# Designing a minibinder against a rifampin ADP-ribosyltransferase

Our target is a bacterial NAD(+)–rifampin ADP-ribosyltransferase, an enzyme that inactivates the antibiotic rifampin. The site lies mainly on helices near the beginning of its chain, bordered by residues from much later in the sequence.

Here is the target: MALEENGSTTEALNVFEQAWKEASNDFEKYLAAYFVARQQKEPSDKLKWLETAIQFALKVNDDGVKSAFPGIYADIAKCYENLGESGKAEEHNKLTASFKDKPADKGPFYHGTRADLPVGDFLTPGGQSNYKADLKMNHIYFTALSNNAGLAAALAKGDGQQRVYIIEPTGNFENDPNVTDKKFPGNPTRSYRSSSPLKIVGEVTDWVRITPEELKVWQNKLDKNKGEIIN

And here is our starting minibinder, 78 residues long: MTEEERLLHQLFIDFLLGLIAVAMGRDTMSEAIDSAARRFNKRNPDSKMSLKQVEREAKKMIEKNKFLRRFLRDYGLF

The predicted pose of the binder on its target:
């Protein structure tokens, strides 16, 4: 990430410290403190800002923010370890481990597509294989954020109308490993996958479309990241 | 250091956290612009801006900041 490159670290720190001063709600305070922490080289300084970030993150009632807690606690544990505070490091490692793989997100959940799908139908994992290593897609993907479902619809192949469906998972589901704990801690897109069918229960028509400019940028990003797919 | 420059810097800071939320996939660009505009206009009732003005001014400030241009490009926002 360019935030931590040479020369830009001081500039990034100045910007995020100013954002911290201007932050006006718990989510903004969480983000600003977290990004200030990312600029810190000294464990004691980083720890101070991570503890500030988690303090405000705990006040935000947002499943995307909650998904970041294990990663933040793990980072705090690393800071305590580097400071020789092994008891506190272990305490935070236990907090990290106390989070299960099963998401607590209760939805509502959405699936974006260009297909015209009947309400009442079930989506099953596709038998679609790509010619790359003959990989079969074992999961159906969905999100608790209608805008992210809209992005998926916009990126979908074909010329059909972009559609966002409301779905109900019929079995267990997990965080999408392709977007979880990547450039940001946790699963901020609230993206999930299941090997069990998804029931189509409705369609959203008032979701926010991405601009053609945003779509182009996403398409370019996907072309550059044709790499690993965690199936 | 003019009052206009100070107001524009304040707008930039208000917009930055919204841009991060967009990069995270949590928010849309329209939501980030709306939030920044409402915050700015509440703080500066004598210097209110339309949503289009907020977008235009924020883009200018982003383009002047090499760090932010690279950040947004890396996350596909530019």

Every structure and binding outcome here is a computer prediction, and none has been measured in an experiment.

The binder lays its first helix across the site, with its second and fourth helices alongside. A script chooses substitutions and applies them to the best design so far, which we call the baseline. Substituted positions always belong to the binder.

## The first helix and its flanks

We begin in the fourth helix, with F to V at position 67. Predicted affinity falls. The phenylalanine rests against target L3, E11 and A12, whereas valine keeps E11 and A12 but no longer reaches L3. The smaller side chain probably covers too little of this surface, so we keep phenylalanine.

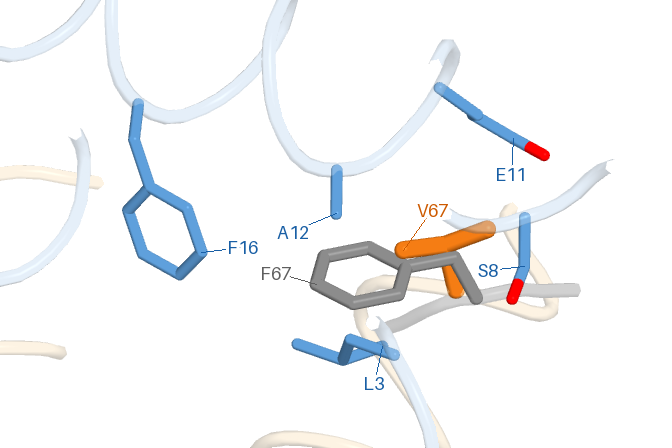
F to V at position 67 near target L3, E11 and A12, with the old side chain gray, the new one orange and target residues blue. In every panel, a dashed line is a polar contact in that particular model; the text counts only contacts that most of the models share.

Now take I to K at position 20, in the first helix, together with F to Y at position 78, at the chain's end. This design underperforms badly in silico. Binder I20 sits among target F16, L31 and F35, while binder F78 only grazes target V217. After the change, the binder cannot be placed with confidence. Burying a lysine's charge among hydrophobic side chains is the likely problem, though the pair does not isolate it.

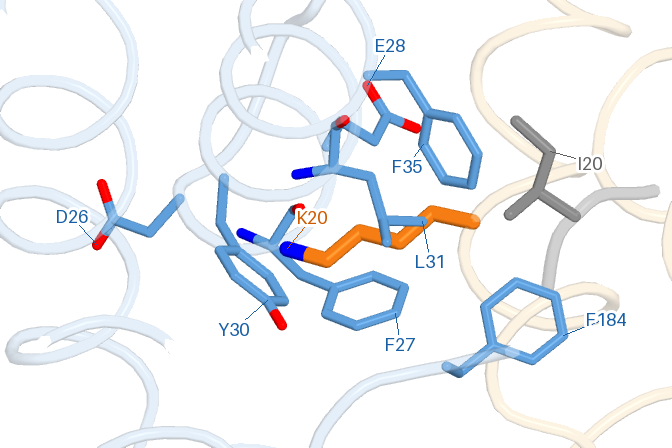
I to K at position 20, laid onto the earlier pose, near target F27, L31, F35 and F184.

In the loop after the first helix, we try R to T at position 26. Predicted affinity is much lower. Arginine lies against target F27 and forms a salt bridge with target D62, and with threonine no reliable pose emerges. A short, branched side chain presumably lacks the reach to engage this patch.

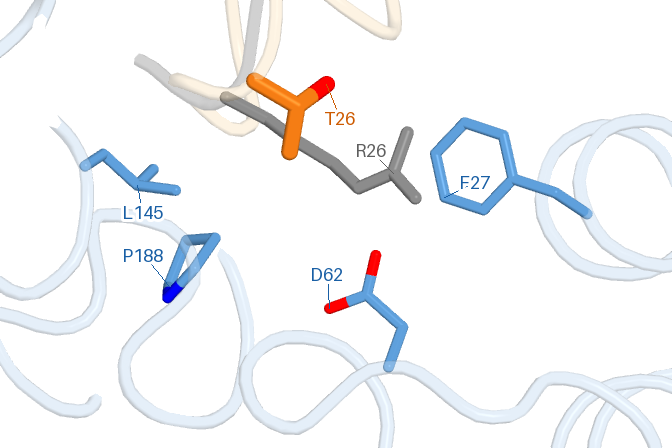
R to T at position 26, overlaid on the earlier pose, with target F27, D62 and P188.

The next design combines L to R at position 16 with R to M at position 39. The modelled interface deteriorates sharply. In the baseline, binder L16 nestles against target V15 and F16, and binder R39, on the second helix, pairs with target E28. The variant has no dependable placement. It puts a charge on a nonpolar patch and also removes a salt bridge, and either could be responsible.

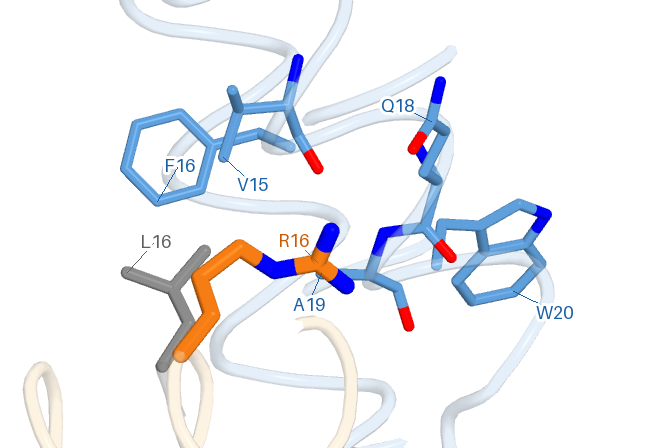
L to R at position 16, superimposed on the earlier pose, beside target V15, F16 and A19.

## Along the target's N-terminal helices

What about L to R at position 17, by itself? It is computed to be strongly unfavorable. This first-helix leucine fits against target A19, E28 and A32, and arginine leaves the pose uncertain. You might expect arginine to pair with that glutamate, but the neighboring alanines seem to call for a compact, nonpolar partner.

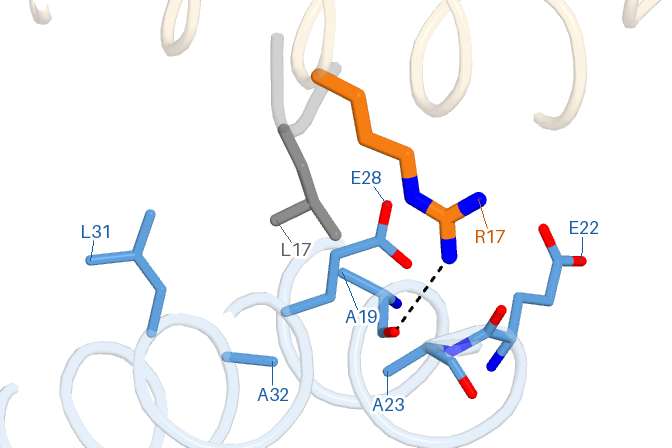
L to R at position 17, among target A19, E28, L31 and A32.

We move to A to K at position 23, with G to F at position 76. Predicted affinity falls steeply. Binder A23, late in the first helix, touches target F184, and binder G76, in the tail, brushes target V217. The variant gives us no trustworthy contacts to compare. Lysine may be too long and polar for the alanine's place, but this design alone cannot tell us.

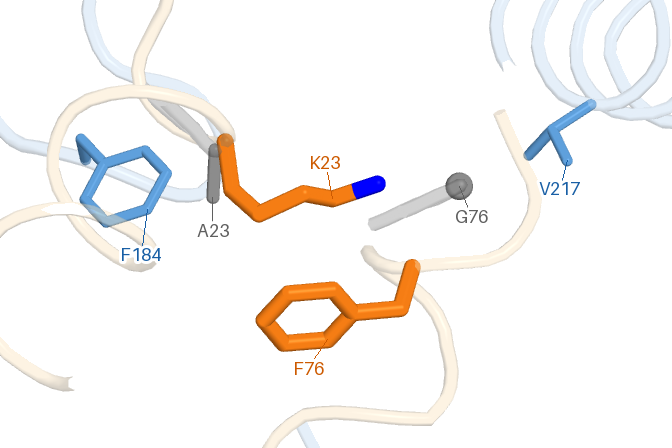
A to K at position 23 and G to F at position 76, laid onto the earlier pose, with target F184 and V217.

Still working from the starting sequence, we make I to M at position 20. Predicted affinity rises. Methionine keeps the isoleucine's contacts with target F16, L31 and F35, and adds A32. Its flexible, unbranched chain plausibly reaches further into this pocket while keeping it hydrophobic, as lysine would not.

The neighbors adjust as well. Binder F71 trades target L3 for F35, binder L16 loses target V15, and binder L17 loses target A32. This design becomes the baseline, and M20 carries forward.

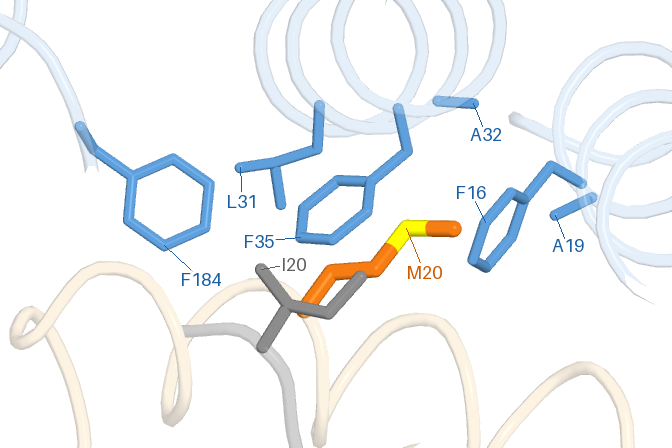
I to M at position 20, surrounded by target F16, L31, A32 and F35.

On that baseline come R to L at position 39 and F to L at position 71. The pair underperforms by a wide margin in silico. Binder R39 supplies the salt bridge to target E28, and binder F71, in the fourth helix, lies against target F16 and F35. With both leucines, the binder finds no convincing pose. Leucine cannot pair with a charge, which may explain the loss, although removing the ring could contribute.

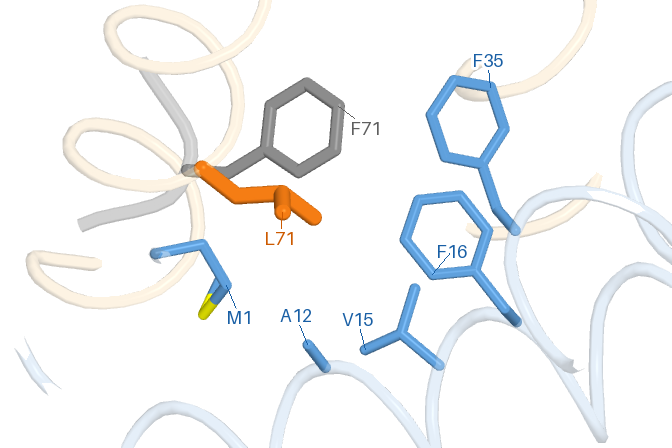
F to L at position 71, near target V15, F16 and F35.

## The binder's first loop and C-terminal end

Consider T to S at position 28, in the loop. Predicted affinity is essentially unchanged. In this baseline the threonine only skims target E214, and serine makes similarly faint contact with target N147. The lost methyl group apparently does little here. A tie leaves the baseline in place.

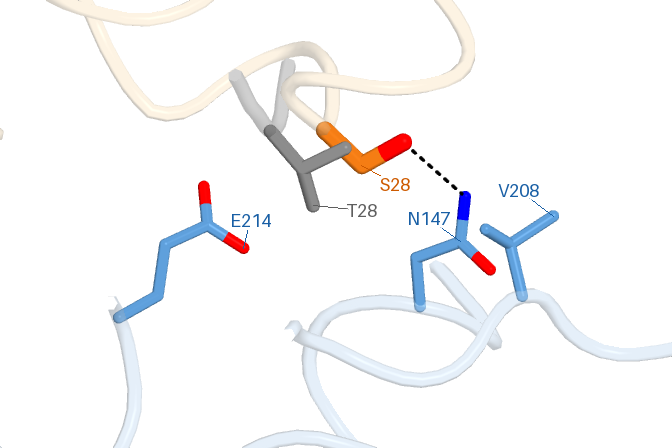
T to S at position 28, with target N147, V208 and E214.

Next we pair G to E at position 25 with Y to W at position 75. The modelled interface holds about level. The loop glycine is just within reach of target N148, P188 and T189, while glutamate settles against target W218. In the fourth helix, tryptophan retains the tyrosine's contacts with target F35 and F184, adding R38 and K183. The extra contacts bring no clear benefit, and the structure doesn't say why. Neither substitution is kept.

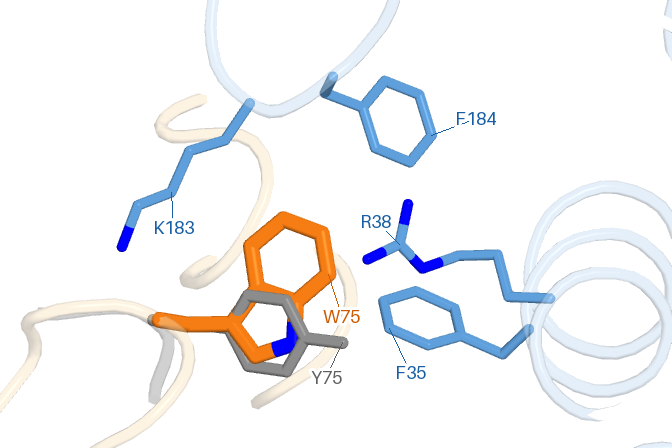
Y to W at position 75, beside target F35, R38, K183 and F184.

Suppose we make R to E at position 26 and Y to P at position 75. That combination is computed to be highly unfavorable. Binder R26 currently touches target F27 and P188 and pairs with D62, while binder Y75 meets target F35 and F184. The variant's placement is unresolved. Glutamate could repel the target's aspartate, and proline both removes an aromatic ring and tends to disrupt a helix, so each is suspect.

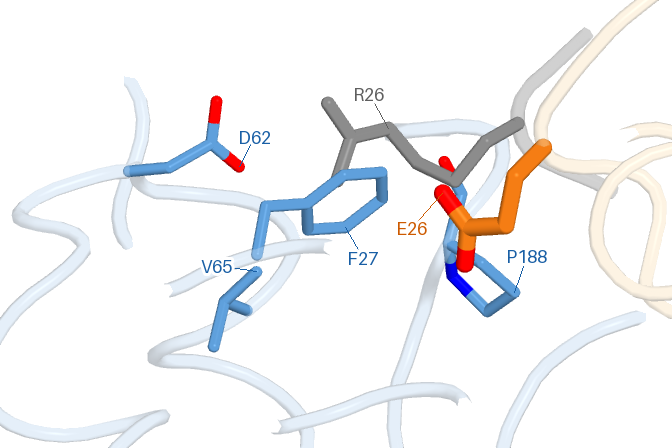
R to E at position 26, overlaid on the earlier pose, near target F27, D62, V65 and P188.

With M to L at position 24 and R to N at position 70, the design performs on a par with the baseline in silico. Methionine, at the end of the first helix, contacts target L31, F35 and F184, whereas leucine contacts F184 and P188. Binder R70 has no steady partner in this baseline, and asparagine reaches target L3. The gains and losses may offset each other, and the baseline stands.

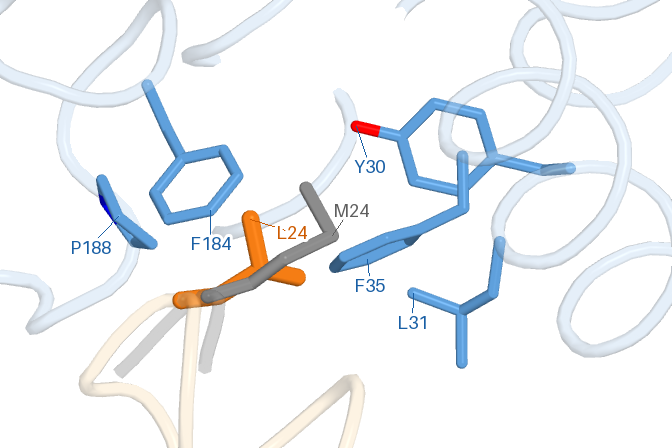
M to L at position 24, with target L31, F35, F184 and P188.

Now comes G to H at position 25, again with Y to W at position 75. Predicted affinity hardly moves. Histidine leans on target T189, which glycine only grazes. Tryptophan adds target R38 to F35 and F184, and binder T28 picks up target N147. Both substituted positions appear to have room for larger residues without a net reward, so neither change is kept.

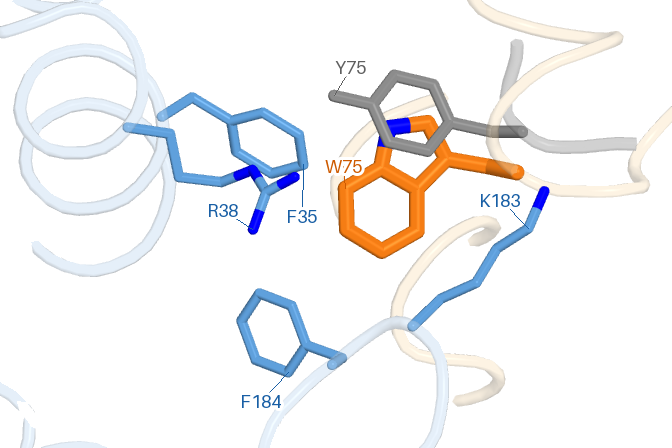
Y to W at position 75, shown against target F35, R38, K183 and F184.

Then we try G to F at position 76 alone. It is computed to be roughly neutral, and glycine stays. A glancing contact with target V217 gives way to an equally marginal one with target K183. This points to lysine at position 23 as the trouble in the earlier pair, with the caution that the baseline has since changed at position 20.

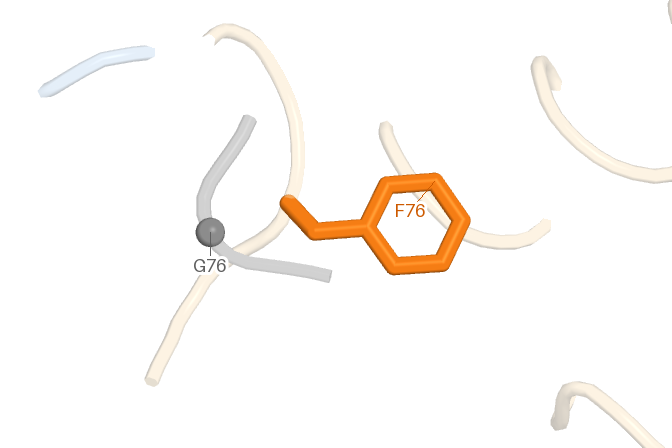
G to F at position 76, with the old binder laid onto the new pose and no target residue close enough to draw.

## The surface around target F27 and E22

Take R to F at position 26, together with F to I at position 71. The modelled interface improves. Phenylalanine gives up the salt bridge to target D62, keeps F27 and P188, and adds Y30, L31, G64 and V65. Isoleucine at position 71 holds on to target F16 but loses F35, and binder L16 regains target V15.

The ring at position 26 seems to fill a largely hydrophobic recess. Arginine's long chain may cover part of it, which threonine and glutamate would do poorly. Still, neither substitution is tested alone, so we cannot assign the credit. Both join M20 in the new baseline.

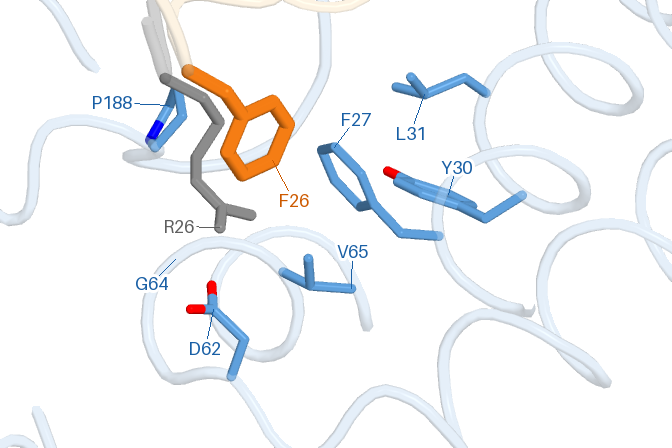
R to F at position 26, among target F27, Y30, L31, G64, V65 and P188.

Back in the first helix, we make I to V at position 13 and A to E at position 21. Predicted affinity is far lower. Binder I13 spans target Q18, A19 and E22, and binder A21 sits against target F27. No credible pose is found for the variant. Glutamate probably crowds a charge against that ring, and the shorter valine may also give up some packing.

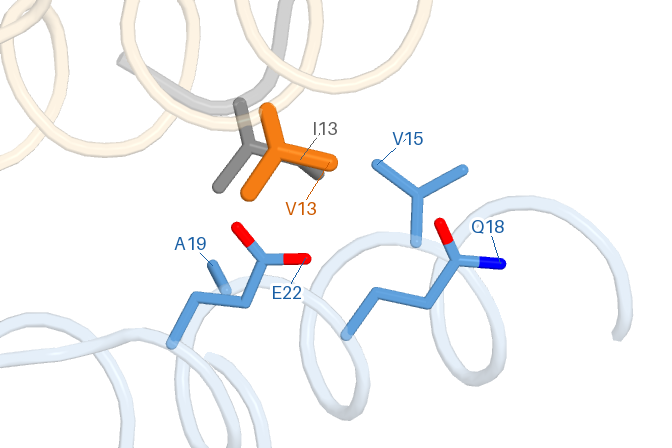
I to V at position 13, laid onto the earlier pose, with target V15, Q18, A19 and E22.

Another design has I to L at position 13 and R to Q at position 39. It heavily underperforms in silico. The binder adopts a different pose, with leucine at target F27 and D62, away from the isoleucine's place on Q18, A19 and E22. Arginine's salt bridge to target E28 and hydrogen bond to the target E22 backbone vanish, and glutamine finds no lasting partner. Losing that anchor may let the binder shift, though leucine's different branching could matter too.

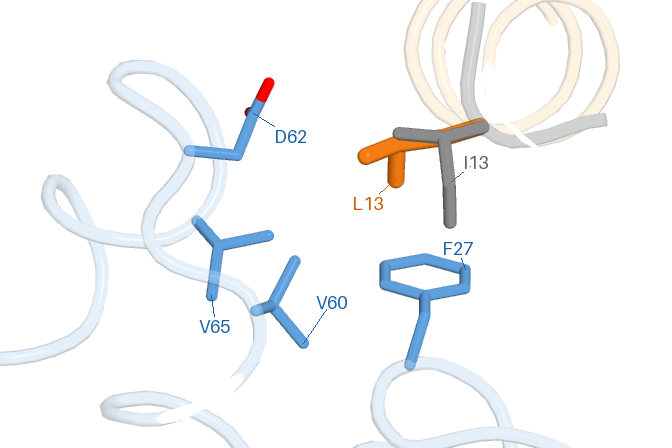
I to L at position 13, with the old binder laid onto the new pose, near target F27, V60, D62 and V65.

We also try I to V at position 13 with A to P at position 21. Predicted affinity falls a long way. The binder cannot be reliably positioned, so we cannot follow the isoleucine's contacts with target Q18, A19 and E22, or the alanine's with target F27. Proline lacks the backbone hydrogen that a helix needs and may distort this one. Valine is never tested alone, so its share remains unknown.

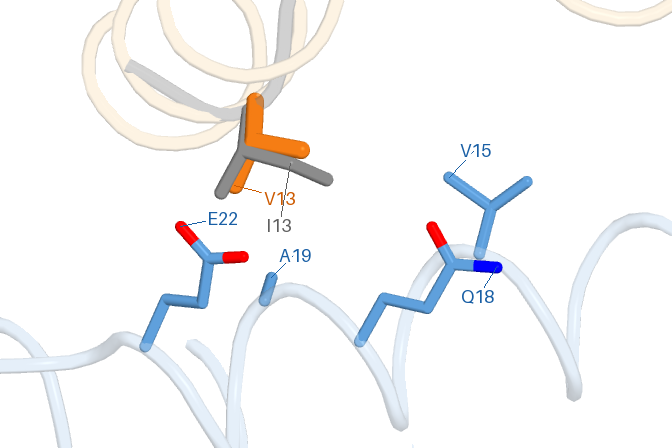
I to V at position 13, superimposed on the earlier pose, beside target V15, Q18, A19 and E22.

## The whole interface

The best design carries I to M at position 20, R to F at position 26 and F to I at position 71. It far outperforms the start in silico, and its interface is predicted with confidence.

Its sequence is: MTEEERLLHQLFIDFLLGLMAVAMGFDTMSEAIDSAARRFNKRNPDSKMSLKQVEREAKKMIEKNKFLRRILRDYGLF

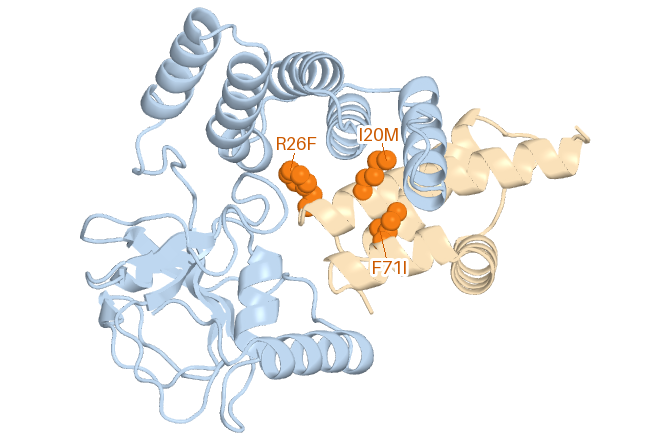
The final complex, with the target pale blue, the binder pale orange and side chains that differ from the start as orange spheres.

So what does this target want? The predictions favor a hydrophobic face on the binder's first helix: I13, L16 and L17 along the target's V15 to A19 stretch, and a flexible methionine at position 20 among target F16, L31, A32 and F35. Alanine remains the safest choice at binder positions 21 and 23, facing target F27 and F184.

Around that face, they favor an aromatic ring at position 26, between target F27, Y30 and V65, at least when paired with isoleucine at 71. They prefer phenylalanine to valine at 67. They also support keeping arginine at 39 opposite target E28, since every design that replaces it fares much worse, though always with a second substitution.

The predictions argue against charges on the hydrophobic face, proline in the contacting helices, and a short polar or acidic residue at position 26. Binder positions 24, 25, 28, 70 and 76 tolerate the replacements tried in the neutral designs, as 75 tolerates tryptophan, but none of those changes brings a clear rise in predicted affinity.